The target is the bacterial large ribosomal subunit protein uL18.

Target sequence: MSKVSRRESTQKRHARIRRRVSGTSERPRLAVFRSNQHIYVQLIDDVAQHTIASASTVDPEVKDKIESGANCAAASEVGKLIAQRAKAKGIEQVVFDRGGNLYHGRVQTLADAAREAGLNF

Starting binder: EPISDQEADEVFGDAFGEYVDENPGLPIQEIFRRNERFRRATDENIGSFHTPEDVREFLRRIFSQ

All structures and binding changes described here are computed predictions, and none has been confirmed by measurement.

## Mutant 1: F32W

The binder's F32, on helix 2, rests on target strand residues A31, V32, F33, Y40, V41 and Q42. The F32W change seems to hurt predicted binding. The binder shifts, and tryptophan reaches only F33 and Q42 of that set, suggesting that the larger ring fits poorly. The starting binder remains the working design.

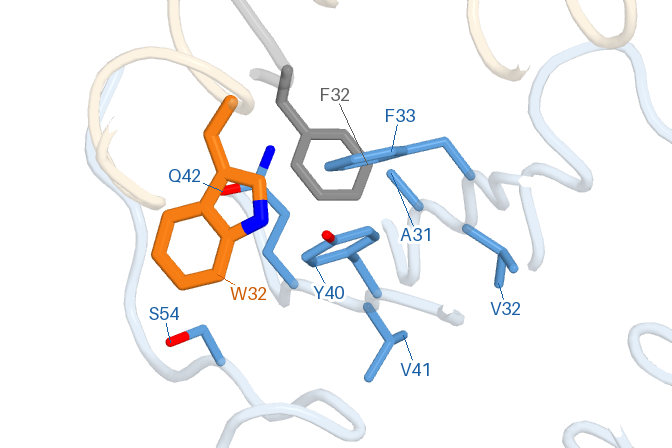
F32W beside target A31, V32, F33, Y40 and Q42, with the old side chain gray, the new one orange and target residues blue. These views use one predicted model apiece and draw its polar contacts as dashes; the text follows the consensus of the predictions, so the two can differ.

## Mutant 2: D9Q, V20F, R39N

On binder helix 1, D9 forms salt bridges with target R16 and R18, and V20 contacts target F33 and Y40. On helix 2, R39 lies against the like-charged target R18. Following these substitutions, the complex shows severely impaired predicted binding. No reliable pose emerges. Lost charge pairing or crowding at position 20 could be responsible, but the effects cannot be separated.

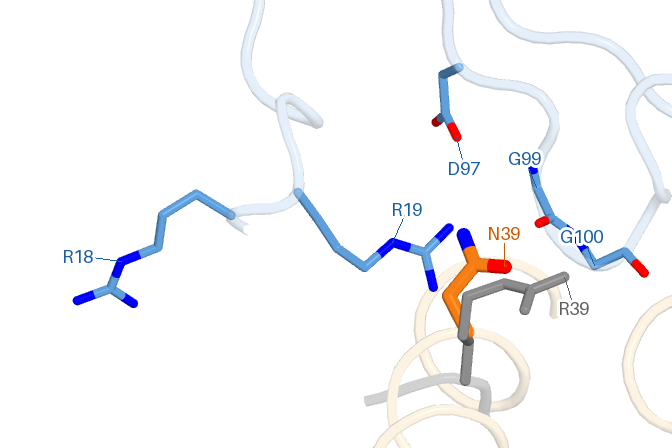
R39N with target R18, R19, D97 and G99.

## Mutant 3: G17T, D21R, F32L

Binder G17 grazes target F33 and S35, D21 hydrogen-bonds to the target's S35–Q37 loop, and F32 covers the strands. Predicted binding deteriorates sharply. In a shifted pose, T17 gains a hydrogen bond to the target's R34 backbone, but R21 only brushes N36 and L32 keeps just Y40 and Q42. The losses at these two sites probably outweigh the new bond.

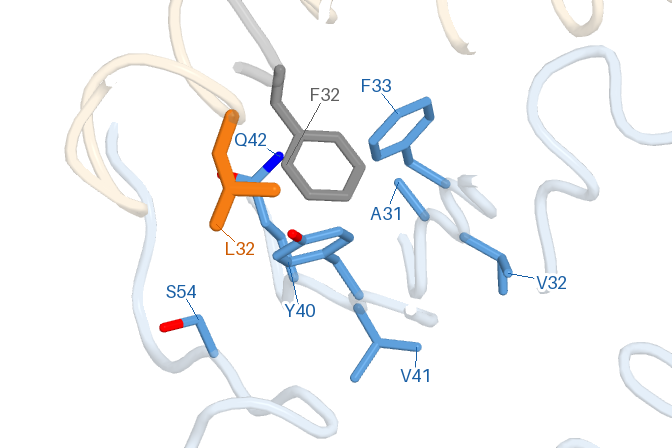
F32L with target F33, Y40, V41 and Q42.

## Mutant 4: F32V

A small, branched side chain replaces the binder ring that spans target A31–F33 and Y40–Q42. Modelled binding under F32V is impaired. The pose moves and valine touches only target Q42, so hydrophobic character alone appears insufficient here.

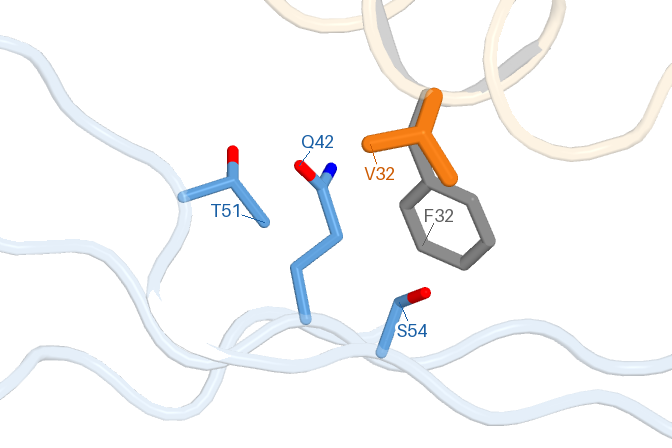
F32V with target Q42, T51 and S54, the old binder overlaid on the new pose.

## Mutant 5: F32A

This substitution trims the same binder ring, with its broad strand contact, to a methyl group. The F32A mutation is predicted to compromise affinity. Alanine retains target F33 and Q42 but loses the rest, including Y40. With both larger and smaller replacements faring worse, phenylalanine's shape seems to matter.

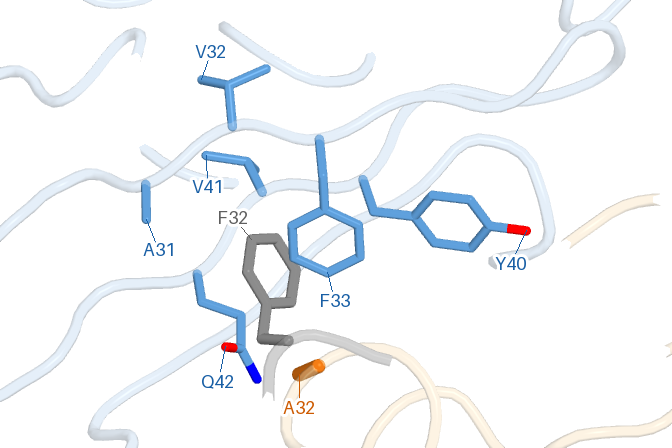
F32A with target A31, V32, F33, Y40 and Q42.

## Mutant 6: D21E

Binder D21 hydrogen-bonds to target S35 and to the backbone of N36 and Q37. The D21E change seems to do essentially nothing to predicted binding. Glutamate makes the same bonds, so the loop apparently accepts a carboxylate at either length. The working design keeps D21.

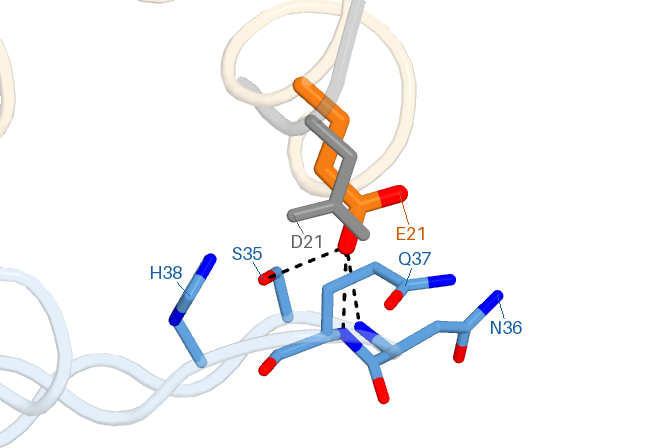
D21E with target S35, N36, Q37 and H38.

## Mutant 7: D9L, I28A, D43Y

Binder D9 pairs with target R16 and R18, while I28 touches target Y40, Q42 and S54. Binder D43 has a salt bridge to R18 and a backbone hydrogen bond to R16. Following these substitutions, the modelled complex shows greatly impaired binding, with no dependable pose. Removing two acids at once from an arginine-rich surface is a plausible cause, though no single substitution can be blamed.

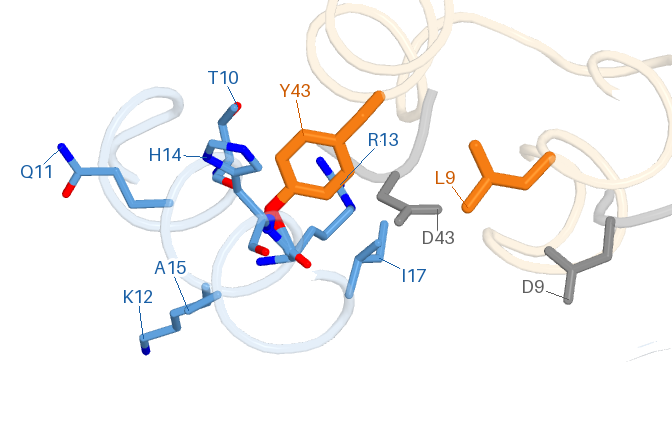
D43Y and D9L with target K12, R13, H14, A15 and I17.

## Mutant 8: D21K

A positive charge replaces the binder carboxylate that holds the target's S35–Q37 loop. Predicted binding deteriorates. The binder shifts, and lysine makes only glancing contact with target N36. Like arginine, it cannot accept hydrogen bonds from backbone amides, which probably explains why only the acids engage this loop.

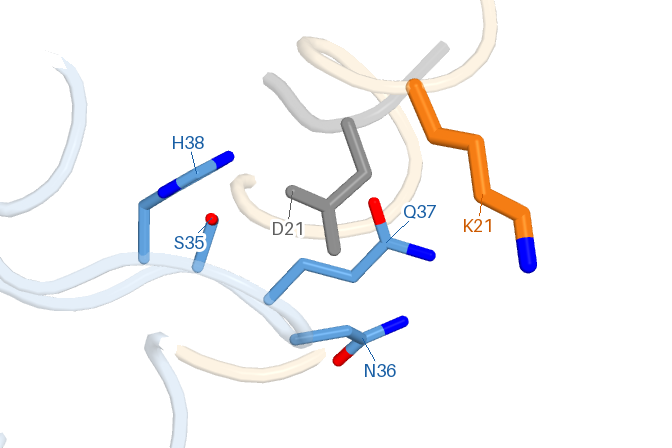
D21K with target S35, N36, Q37 and H38.

## Mutant 9: F16N, V20I, R40Y

Binder F16 leans on target F33, V20 touches target F33 and Y40, and binder R40 sits near the like-charged target R20. Computed binding under these substitutions is badly impaired, and the binder finds no convincing placement. Weaker hydrophobic cover over F33 may contribute, but this mutant does not isolate it.

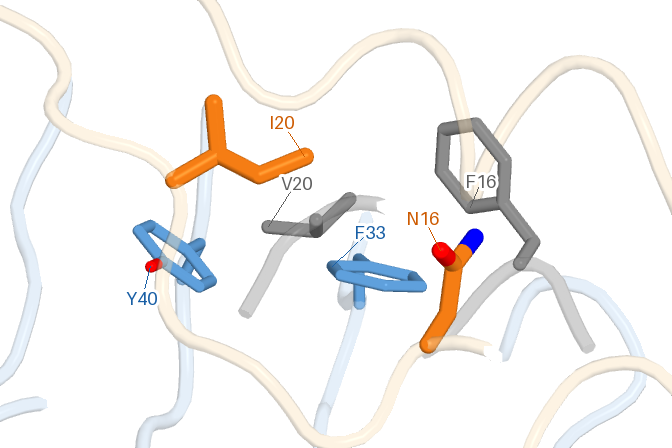
F16N and V20I with target F33 and Y40, the mutant overlaid on the earlier design's pose.

## Mutant 10: N35R

Binder N35, on helix 2, only skims target F33. The N35R mutation is expected to leave affinity about the same. Arginine lies against F33, and binder D9 gains a salt bridge to target R20, but these contacts bring no clear benefit. The substitution is not kept.

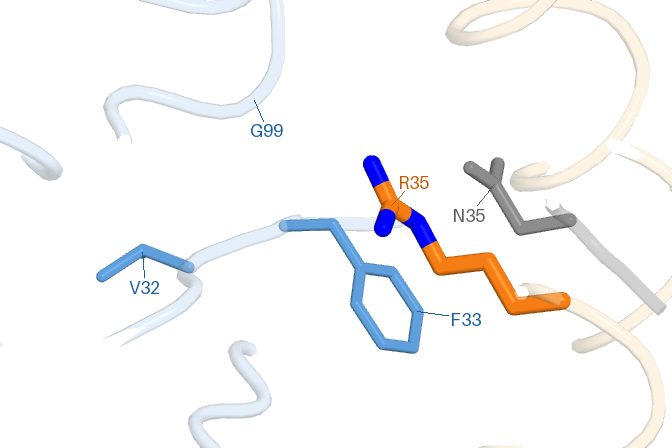
N35R with target V32, F33 and G99.

## Mutant 11: F16R

Binder F16 sets its ring against target F33. The F16R change seems to hurt modelled binding. The arginine still contacts F33 and hydrogen-bonds to the target's G99 backbone, but binder D9 and D43 both lose their salt bridges to target R18. A cation may be a poor exchange for an aromatic ring on this basic surface.

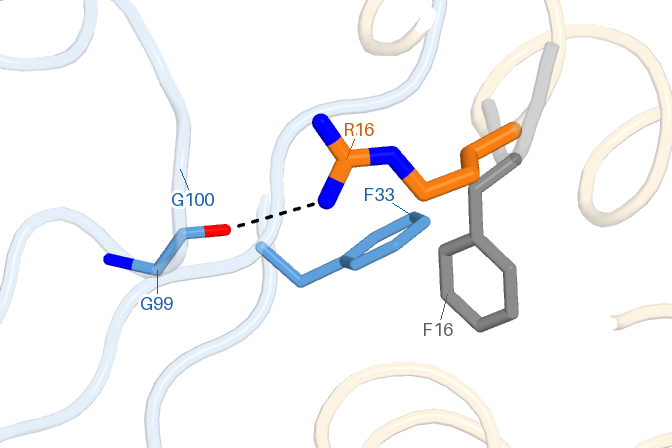
F16R with target F33, G99 and G100.

## Mutant 12: E18Q, D21E, I46T

Binder E18 has no lasting target contact, D21 holds the target's S35–Q37 loop, and I46 touches target A15 and R16. Following these substitutions, the complex shows roughly unchanged predicted binding. Q18 stays clear of the target, E21 preserves the loop bonds, and T46 keeps R16 while losing A15. Positions 18 and 46 appear tolerant, but none of these substitutions is carried forward.

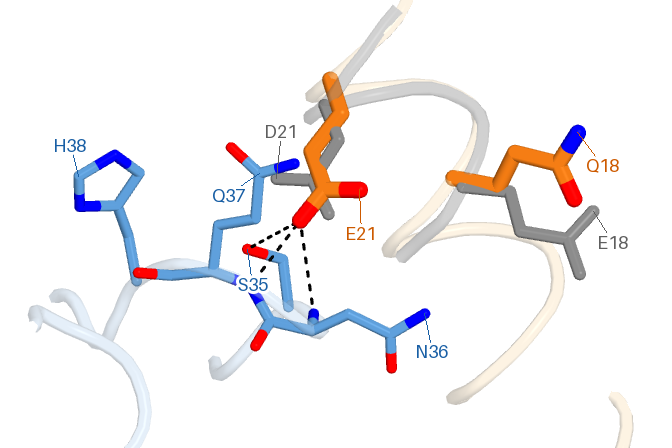
D21E and E18Q with target S35, N36, Q37 and H38.

## Mutant 13: G17D

Binder G17, on helix 1, lightly touches target F33 and S35. With G17D, predicted binding deteriorates drastically, and no trustworthy pose remains to explain why. Threonine found room here in the shifted pose of mutant 3, so the trouble may be a charge confined in a close approach, rather than size alone.

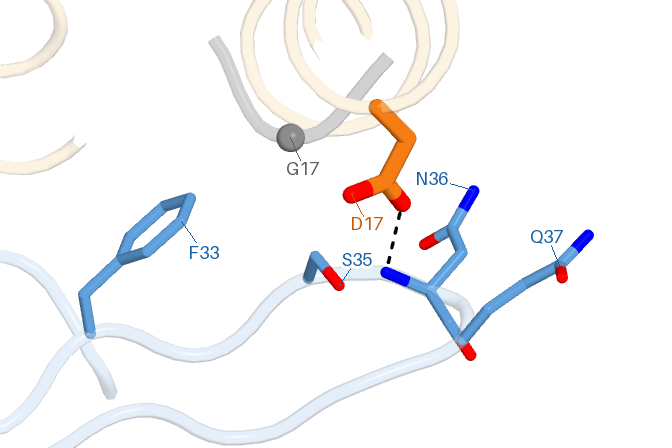
G17D with target F33, S35, N36 and Q37.

## Mutant 14: D43Y

Binder D43, on helix 2, forms a salt bridge with target R18 and a backbone hydrogen bond with target R16. Modelled binding under D43Y is improved. The pose shifts, the backbone bond moves to R18, and tyrosine lies against target R18 and R20. An aromatic ring can stack with arginine side chains, which may more than repay the lost salt bridge. D43Y alone therefore does not explain mutant 7. This becomes the working design.

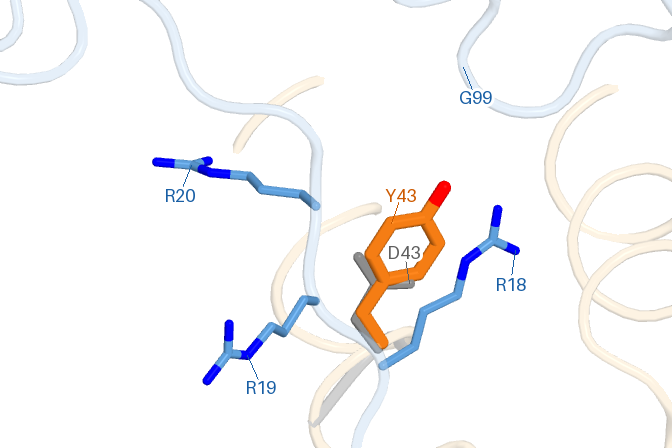
D43Y with target R18, R19, R20 and G99, the old binder overlaid on the new pose.

## Mutant 15: F32N

In the working design, binder F32 contacts target F33, Y40, V41, Q42 and S54. The F32N mutation is predicted to compromise affinity severely. No credible pose is found, probably because a small polar amide offers neither the ring's breadth nor its hydrophobic surface.

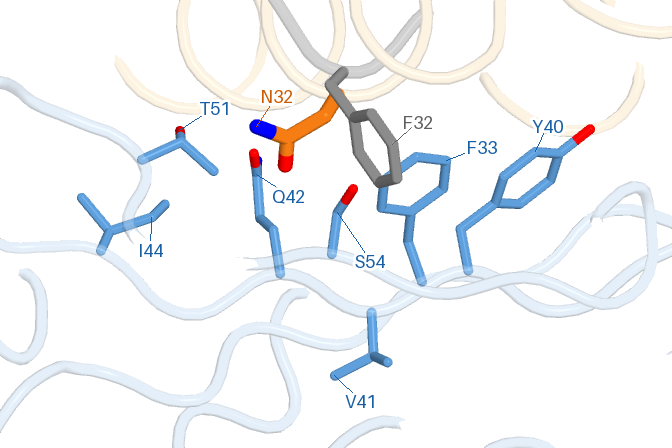
F32N with target F33, Y40, Q42 and S54, the mutant overlaid on the earlier design's pose.

## Mutant 16: I28P, N35Y, Y43D

Binder I28 now touches target Y40, N35 touches target F33, and Y43 rests on target R18 and R20. Together, the changes seem to do little to predicted binding. P28 contacts target V58, Y35 stays on F33, and the restored D43 forms salt bridges with both arginines. Those bridges or the other substitutions may offset the loss of Y43. The working design is unchanged.

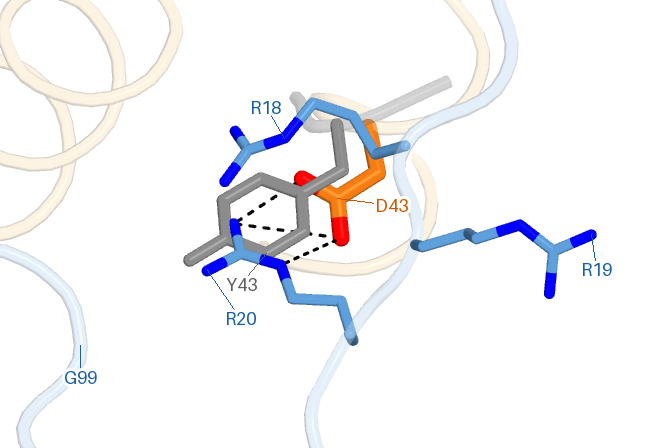
Y43D with target R18, R19, R20 and G99.

## Mutant 17: D14L, I28A, I31L

Binder D14, on helix 1, forms a salt bridge with target R34. On helix 2, I28 touches target Y40, and I31 touches target F33 and Y40. Following these substitutions, the complex shows improved predicted binding. L14 scarcely reaches R34, A28 and L31 keep their predecessors' partners, and binder V20 gains contact with F33 and Y40. The helices may settle better over these two rings, though no one substitution can take the credit. All three are kept.

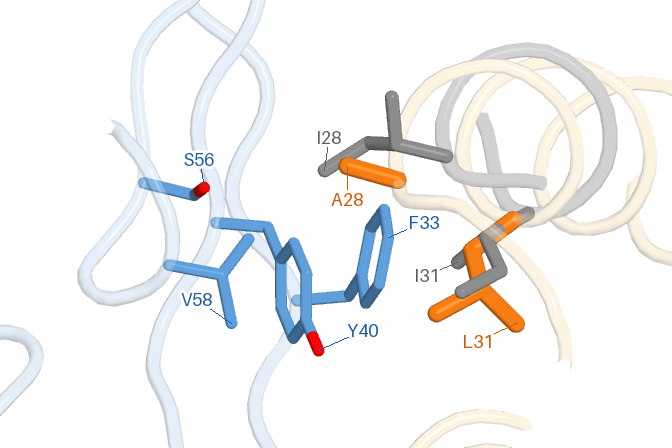
I31L and I28A with target F33, Y40, S56 and V58.

## What the predictions favor

The best design carries D14L, I28A, I31L and D43Y. Its modelled interface is confident, and its predicted binding is far better than the starting binder's.

Final binder: EPISDQEADEVFGLAFGEYVDENPGLPAQELFRRNERFRRATYENIGSFHTPEDVREFLRRIFSQ

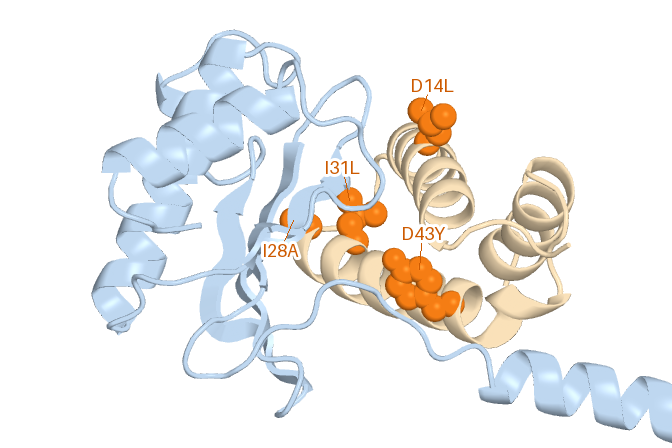
The final complex, with the target pale blue, the binder pale orange and side chains that differ from the start as orange spheres.

The predictions favor a hydrophobic cluster over target F33 and Y40, built from binder F16, V20, A28, L31 and F32. Phenylalanine at 32 is the clearest preference, since every replacement fares worse, while position 28 can be small. Beside this cluster, the target's S35–Q37 loop favors aspartate or glutamate at binder position 21.

The target's arginines take both acids and an aromatic ring. In the final model, binder D5 pairs with target R16 and R18, E10 with R98 and E36 with R29, while Y43 lies on R18 and R20. Binder positions 18, 35 and 46 appear more forgiving.

The predictions argue against positive charge at binder positions 16 and 21, and against aspartate in place of G17. Replacing D9 also calls for caution, although it is tested only alongside other substitutions.